# Nanobody substitutions against a Myxococcia DUF971 protein

The surface this nanobody covers is built from strands and their adjoining loops: one strand near the N-terminus, two further along the chain, and a phenylalanine from a helix. It offers exposed backbone, hydrophobic side chains and charges of both signs. The target is a DUF971 domain-containing protein from Myxococcia, and the sequence may represent only one domain of it.

Target sequence: MRKDEGQLPSKIEQRDARTLSIIWADGIESLIDVRALRLACGCANCVDEWSGDALLAPHSVPSDIAPVGIQSVGRYAIQIDWSDGHSTGIYPFERLRKLADDGLLEAQATKTDGLTNGAS

Starting nanobody (VHH): QVKLEESGGGLVQAGGSLRLSCAASERLSDDYAMAWFRQAPGAEREFVAVIRGRFNIIYYADSVKGRFTISRDNAKVTVYLQMNNLKREDTAVYFCAVTESNPRTPSPENFDYWGQGTQVTVSS

Computed backbone of the complex, before any changes:
Amino acid sequence: MRKDEGQLPSKIEQRDARTLSIIWADGIESLIDVRALRLACGCANCVDEWSGDALLAPHSVPSDIAPVGIQSVGRYAIQIDWSDGHSTGIYPFERLRKLADDGLLEAQATKTDGLTNGAS
Amino acid sequence: QVKLEESGGGLVQAGGSLRLSCAASERLSDDYAMAWFRQAPGAEREFVAVIRGRFNIIYYADSVKGRFTISRDNAKVTVYLQMNNLKREDTAVYFCAVTESNPRTPSPENFDYWGQGTQVTVSS
Repeated sequence: MRKDEGQLPSKIEQRDARTLSIIWADGIESLIDVRALRLACGCANCVDEWSGDALLAPHSVPSDIAPVGIQSVGRYAIQIDWSDGHSTGIYPFERLRKLADDGLLEAQATKTDGLTNGAS
Repeated sequence: QVKLEESGGGLVQAGGSLRLSCAASERLSDDYAMAWFRQAPGAEREFVAVIRGRFNIIYYADSVKGRFTISRDNAKVTVYLQMNNLKREDTAVYFCAVTESNPRTPSPENFDYWGQGTQVTVSS
């Protein structure tokens, strides 16, 4: 079984104000909290490329953050325009699938922010 | 010239469901977008739903989220709109529109080809 075929989306939709749904080619559905996704932005403004430390303060992201535009980037990623004006984040599909599978894109209202293992 | 043929409109009771279809007359690029718009009497045409690009990126108007589902069959170049829990405010002529561009926002001016519309009427 080729590992890359299951990592491409077959559908991407905003299910409701807080939830982005990705159905992957292998049939798995990832339900992604949009605020968690904004907090997981990997661009140079949100993550220190030297240390891997988060530069984005969680309290700076509004509770009602929403995608206002989603565009494909080549055949391997999406770019999201956010309601806070941020648009520099590109999310490779392989990274999105791994984050979702690891439970890192769920709503975090009651969760402790601990070590991020996928921050490299 | 792309021709669009809509079907599936009709009269339905509030709370009911309808499924609209729109078929394009010819094959489109892998990045094409298909959308549904609607227009009530005396109102401006408004966006309902769009599905675009090779990864089927979907966006809905706030007024229909959770009740309407857009989907498409790329092999048949056909878009569908499943409308559930219909309300009187959903009464309108529904138009299918298509473009081979990938518009960031789904405004009517961003769509190249339009169907003639199908009437949806929701009664009490």

All structures and binding effects described here are computed estimates that experiments would have to confirm. Residues are numbered sequentially along each chain, not by an antibody numbering scheme.

At the start, the binder's CDR2 makes most of the contacts, running alongside the target's Ser10 to Glu13 and reaching across to Ile70 and Arg75. From CDR3, binder Arg104 forms a salt bridge with target Asp81. Each variant is made from the best design so far and compared with it.

## Ile57 to Leu and Ile58 to Leu

With CDR2 residues Ile57 and Ile58 both changed to Leu, the modelled interface deteriorates sharply. Originally, Ile57 rests against target Ile12 and Ile70, while Ile58 lies over Lys11 and Glu13 and hydrogen bonds to Ile12, backbone to backbone. The variant cannot be placed reliably on the target. Isoleucine's β-branching favors an extended backbone, which may matter here, but neither substitution can be blamed individually.

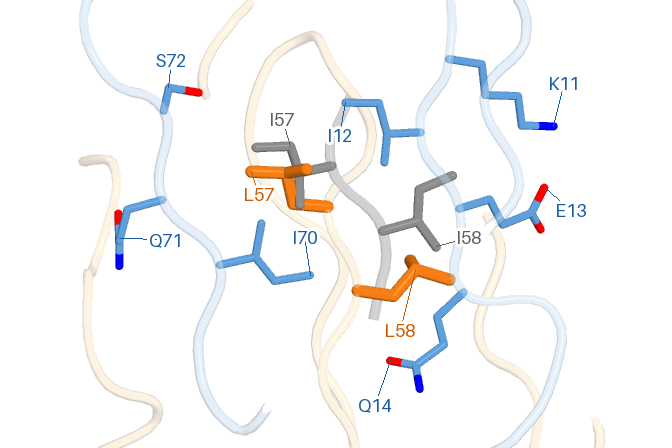
Ile57 to Leu and Ile58 to Leu near target Lys11, Ile12, Glu13 and Ile70, with old side chains gray, new ones orange and target residues blue. Dashes in these pictures mark polar contacts in a single prediction; the description keeps to bonds found in a majority of the models.

## Phe55 to Leu and Ile58 to Tyr

Changing Phe55 to Leu and Ile58 to Tyr, both in CDR2, gives a variant far inferior by the score. The Phe55 ring normally sits among target Pro9, Ser72, Arg75 and Phe93. Leucine offers less surface there, while tyrosine adds bulk over Lys11 and Glu13. No dependable binding arrangement is predicted, and either substitution could be responsible.

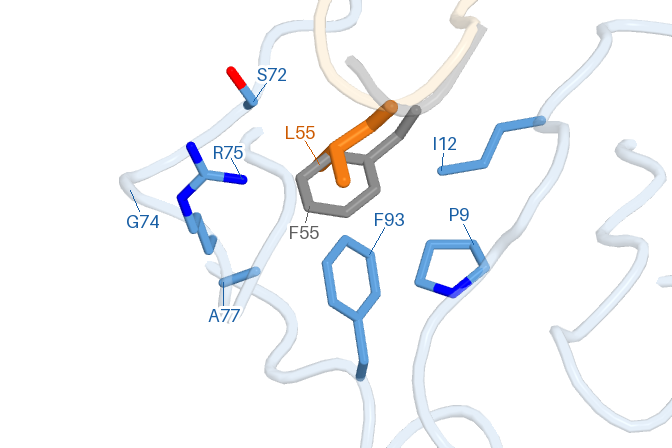
Phe55 to Leu, with target Pro9, Ser72, Arg75 and Phe93.

## Ile58 to Asp

Ile58 to Asp, made alone, causes a large deterioration of the modelled interface and again leaves the binder's placement uncertain. Aspartate removes the hydrophobic cover from target Lys11 and Glu13 and would put a negative charge near the glutamate. It is also a poor strand former, so the backbone pairing with Ile12 may suffer. The starting design remains the best design so far.

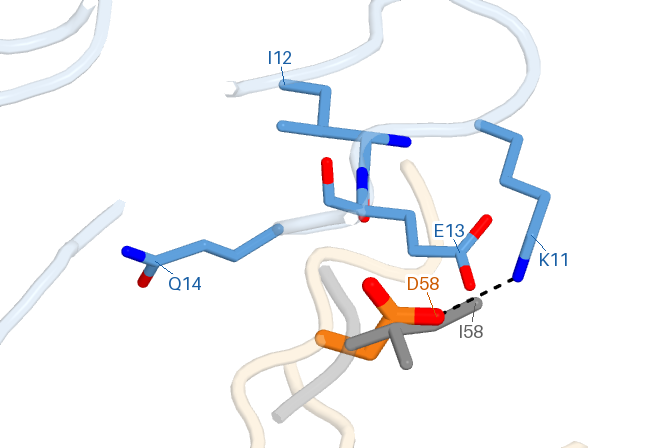
Ile58 to Asp, with target Lys11, Ile12, Glu13 and Gln14.

## Asn56 to Gln

When Asn56 in CDR2 is lengthened to Gln, the modelled interface improves. Both residues touch target Lys11, hydrogen bond to the backbone of Ser10 and pair with the backbone of Ile12. The differences lie next door: binder Phe55 gains a backbone hydrogen bond to target Ile12, and binder Ile57 now reaches Gln71 and Ser72. This suggests a small resettling of the loop in this design. Gln56 is carried forward.

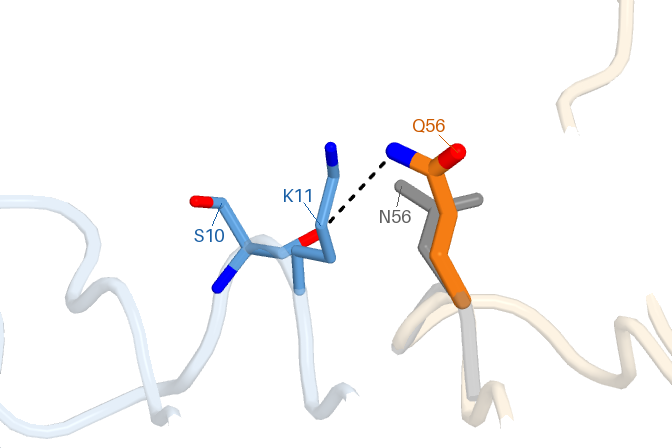
Asn56 to Gln, with target Ser10 and Lys11.

## Phe55 to Met

Replacing Phe55 with Met yields a design that is inferior by the score. Methionine keeps the contacts with target Pro9 and Phe93 and the backbone bond to Ile12, but loses Arg75. Binder Ile58 also comes away from target Lys11. A flat aromatic ring probably suits the arginine and its hydrophobic neighbors better than a flexible chain does, and Phe55 stays.

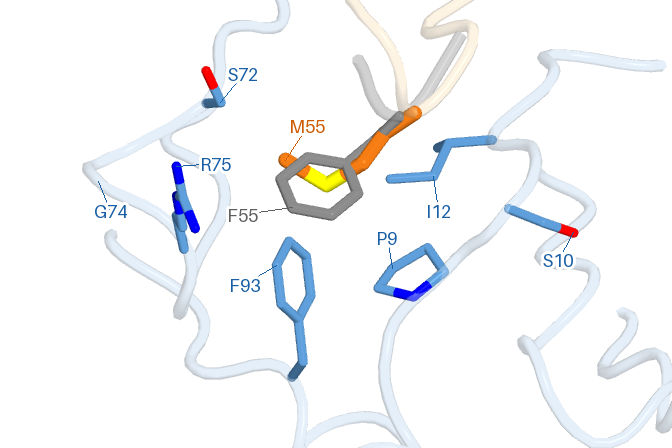
Phe55 to Met, with target Pro9, Ile12, Arg75 and Phe93.

## Arg54 to Leu

Arg54 to Leu in CDR2 leaves the modelled interface essentially unchanged. The arginine lies close to target Arg75, an apparently unfavorable meeting of positive charges, and leucine removes the charge while only grazing that residue. The repulsion may be weak, or leucine may offer too little contact to bring a gain. Arg54 is retained.

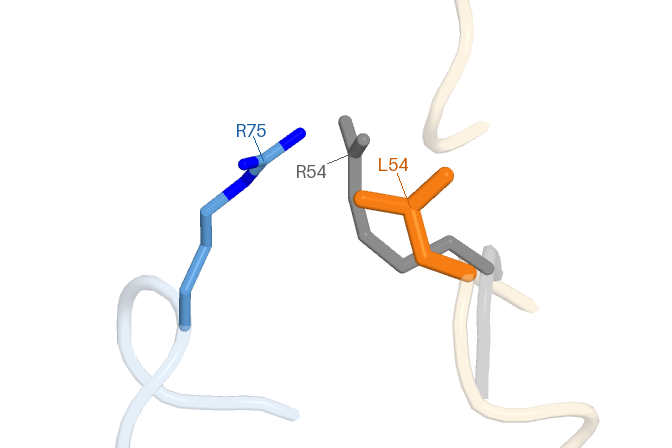
Arg54 to Leu, with target Arg75.

## Arg104 to Tyr

The modelled interface deteriorates greatly when Arg104 in CDR3 becomes Tyr. Arginine lies against target Asp81, forms a salt bridge with it and hydrogen bonds to the backbone of Ser87. Tyrosine ends up elsewhere, hydrogen bonding to Gln14 and lying along Pro67 to Ile70. Meanwhile binder Ile57 loses target Gln71 and Ser72, and binder Tyr59 loses Gly69. The charge pair appears to help position the nanobody, so Arg104 is kept.

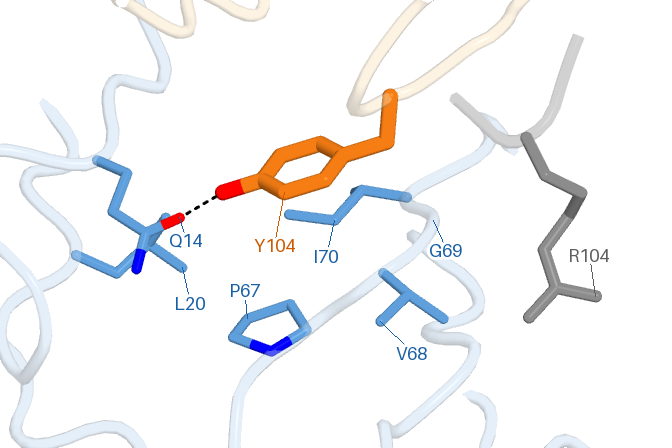
Arg104 to Tyr, with the old binder laid onto the new pose, near target Gln14 and Pro67 to Ile70.

## Arg52 to Asn

Shortening Arg52 in CDR2 to Asn makes no appreciable difference by the score. Arginine hydrogen bonds to the backbone of target Ile70 and touches Gln71, whereas asparagine scarcely reaches either. Binder Tyr59 takes up a hydrogen bond to the Ile70 backbone, and binder Asn102 gains one to the Ser72 backbone, which may offset the loss. The substitution is not adopted.

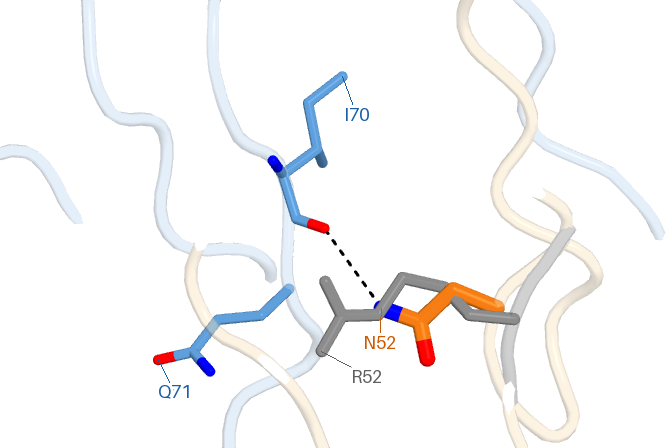
Arg52 to Asn, with target Ile70 and Gln71.

## Gly53 to Ser and Thr105 to Val

Gly53 to Ser in CDR2, together with Thr105 to Val in CDR3, produces a variant superior by the score. Position 53 has no consistent target contact before or after, and valine sits against target Asp81 as threonine did. Binder Gln56 actually loses its bond to target Ser10, and Ile58 its contact with Lys11. Serine could restrain the loop, or valine could suit the nearby target Val68, but the contacts do not settle which matters. Both are carried forward.

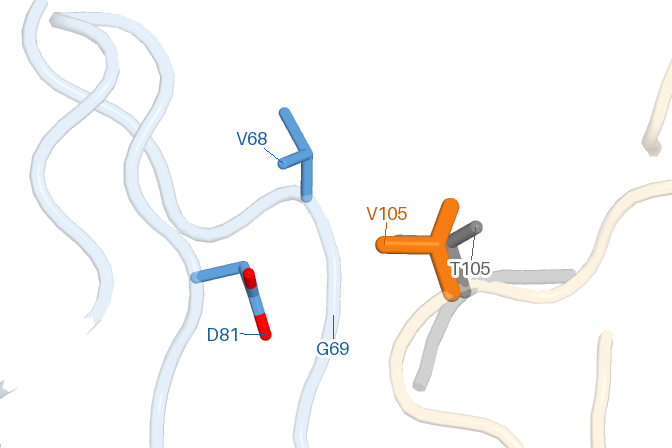
Thr105 to Val, with target Val68, Gly69 and Asp81.

## Phe55 to Ala and Arg104 to Leu

With Phe55 cut back to Ala and Arg104 changed to Leu, the modelled interface deteriorates severely, and no trustworthy complex emerges. Alanine cannot span target Pro9, Ser72, Arg75 and Phe93. Leucine cannot reproduce the arginine's bonds to Asp81 and Ser87, made here alongside contacts with Gln71 and Gln79. Both positions have already proved sensitive on their own, so both losses plausibly contribute. Neither substitution is kept.

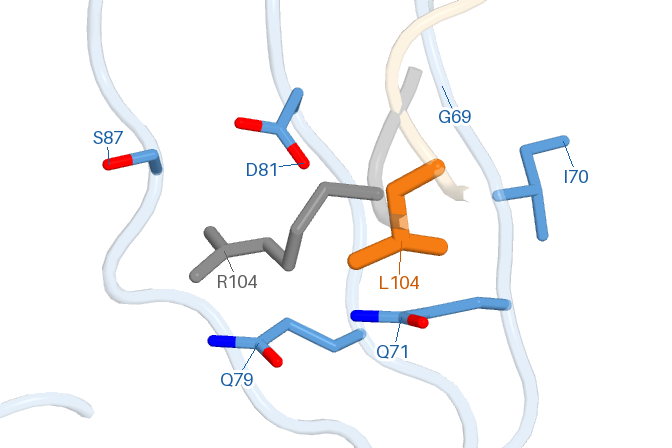
Arg104 to Leu, with the variant laid onto the earlier design's pose, near target Gln71, Gln79, Asp81 and Ser87.

## Pro103 to Ile

Exchanging Pro103 in CDR3 for Ile improves the modelled interface. Either residue only brushes target Gln71. Elsewhere, binder Arg52 loses its contacts with Ile70 and Gln71, and binder Ile57 also leaves Gln71, so added contacts do not explain the gain. Removing proline's backbone constraint may help the loop present the neighboring Arg104. Ile103 joins the best design so far.

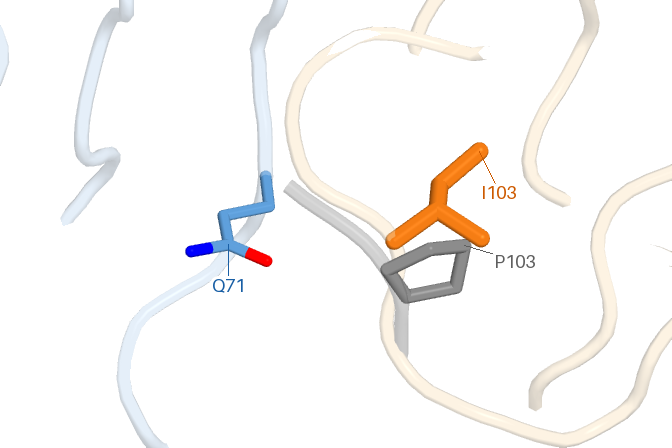
Pro103 to Ile, with target Gln71.

## Arg54 to Lys and Ile57 to Val

The CDR2 pair Arg54 to Lys and Ile57 to Val is markedly inferior by the score and is dropped. Lysine keeps a positive charge near target Arg75, and valine still meets Ile12 and Ile70, so the contacts give no clear explanation. Since position 54 tolerates leucine, the smaller valine filling its space less well is a reasonable suspect, though untested alone.

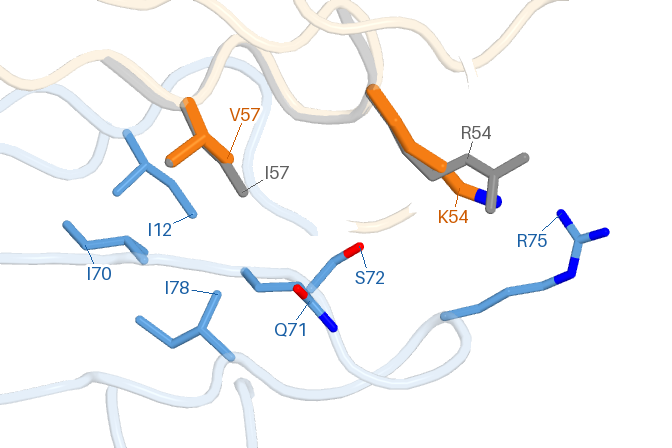
Arg54 to Lys and Ile57 to Val, with target Ile12, Ile70 and Arg75.

## Ile103 to Thr

Ile103 to Thr makes the modelled interface deteriorate. Threonine is also β-branched and has the same marginal contact with target Gln71, but it is smaller and polar. Simply lacking proline therefore seems insufficient, and isoleucine's size or hydrophobicity may help shape CDR3. Ile103 stays.

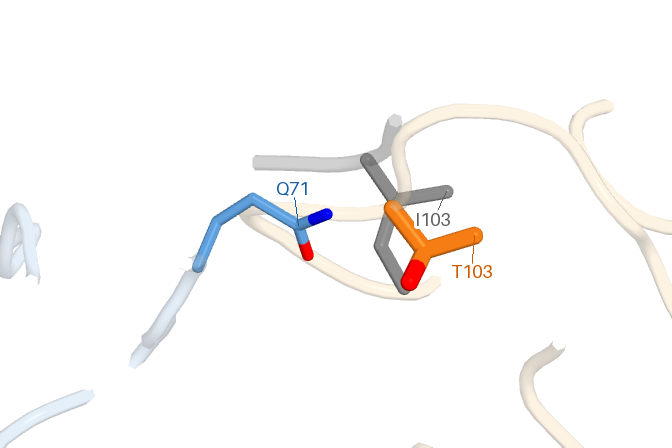
Ile103 to Thr, with target Gln71.

## Ile103 to Asn and Pro106 to Leu

Combining Ile103 to Asn with Pro106 to Leu in CDR3 gives a design much inferior by the score. Asn103 gains a hydrogen bond from its backbone to target Gln71, but binder Val105 loses contact with Asp81. Position 106 hardly meets target Val68 with either residue. A polar residue at 103, the loss of proline's rigidity, or both may disturb the loop, and the pair is set aside.

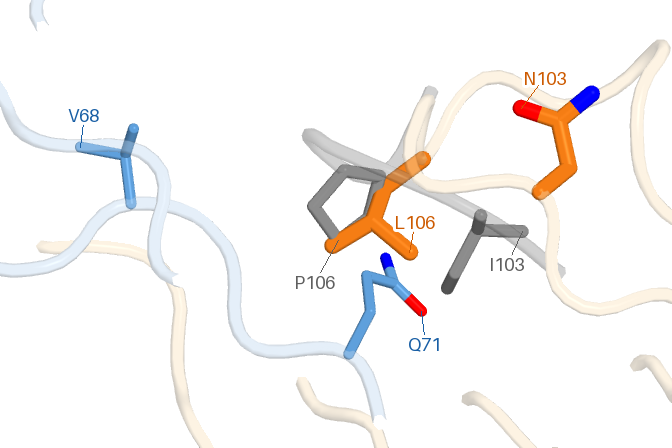
Ile103 to Asn and Pro106 to Leu, with target Val68 and Gln71.

## Gln56 to Asn

Returning Gln56 to Asn leaves the design about level by the score. Asparagine restores the hydrogen bond to the backbone of target Ser10 and keeps the contacts with Lys11 and Ile12. Glutamine's earlier advantage thus seems to depend on the surrounding sequence. With nothing gained, Gln56 remains.

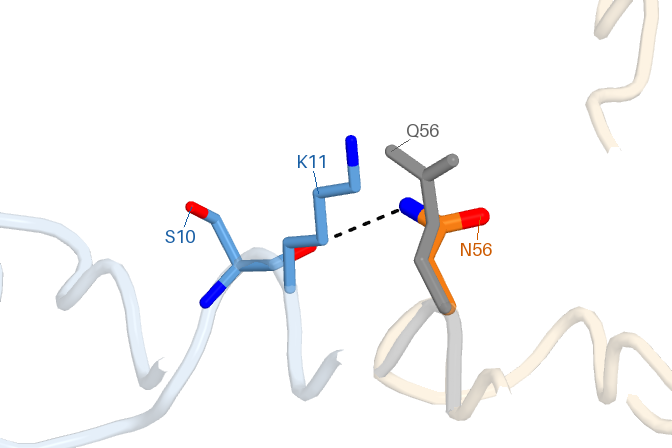
Gln56 to Asn, with target Ser10 and Lys11.

## Arg104 to Tyr and Val105 to Lys

When Arg104 becomes Tyr and Val105 becomes Lys, the modelled interface deteriorates steeply. Tyrosine rests on target Gln71, without the arginine's bonds to Asp81 and Ser87. Valine had contacted Val68 and Asp81, whereas lysine only skims Asp81. A positive charge moved one position along apparently cannot replace the salt bridge, and the variant is not kept.

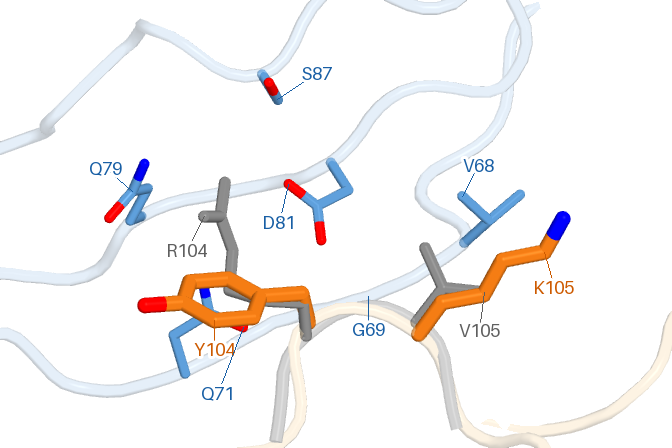
Arg104 to Tyr and Val105 to Lys, with target Val68, Gln71, Asp81 and Ser87.

## The resulting design and what the target wants

The best design overall carries Gly53 to Ser, Asn56 to Gln, Pro103 to Ile and Thr105 to Val. It is far superior to the start by the score, and its interface is predicted with confidence.

Final nanobody: QVKLEESGGGLVQAGGSLRLSCAASERLSDDYAMAWFRQAPGAEREFVAVIRSRFQIIYYADSVKGRFTISRDNAKVTVYLQMNNLKREDTAVYFCAVTESNIRVPSPENFDYWGQGTQVTVSS

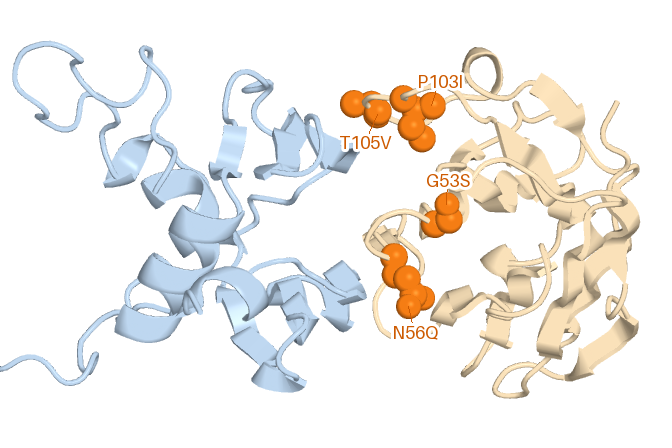
The whole final complex, with the target pale blue, the binder pale orange and side chains that differ from the start as orange spheres.

The predictions favor a CDR2 that pairs with the target's backbone at Ile12 and Gln14, through binder Phe55, Gln56 and Ile58. Position 55 suits an aromatic ring spanning target Pro9, Ser72, Arg75 and Phe93. Isoleucine is the safest choice at 57, against target Ile12 and Ile70, and at 58, over Glu13. Binder Tyr59 extends the interface across target Gln14 and Val68 to Ile70, while framework Tyr60 and Lys65 meet the target around Glu13 and Gln14; none of these three has been varied.

In CDR3, the models favor Arg104 bonded to target Asp81 and the Ser87 backbone. Its preferred neighbors are Ile103 and Val105, the latter against target Val68 and Asp81, although valine's benefit is not separated from that of Ser53.

There appears to be room for Asn at 52, Leu at 54 and either amide at 56. The predictions argue against losing the ring at 55, placing an acid at 58, making 103 small and polar, or replacing Arg104. Even conservative substitutions around 57 and 58 call for caution, and an extra hydrogen bond does not by itself signal stronger predicted binding.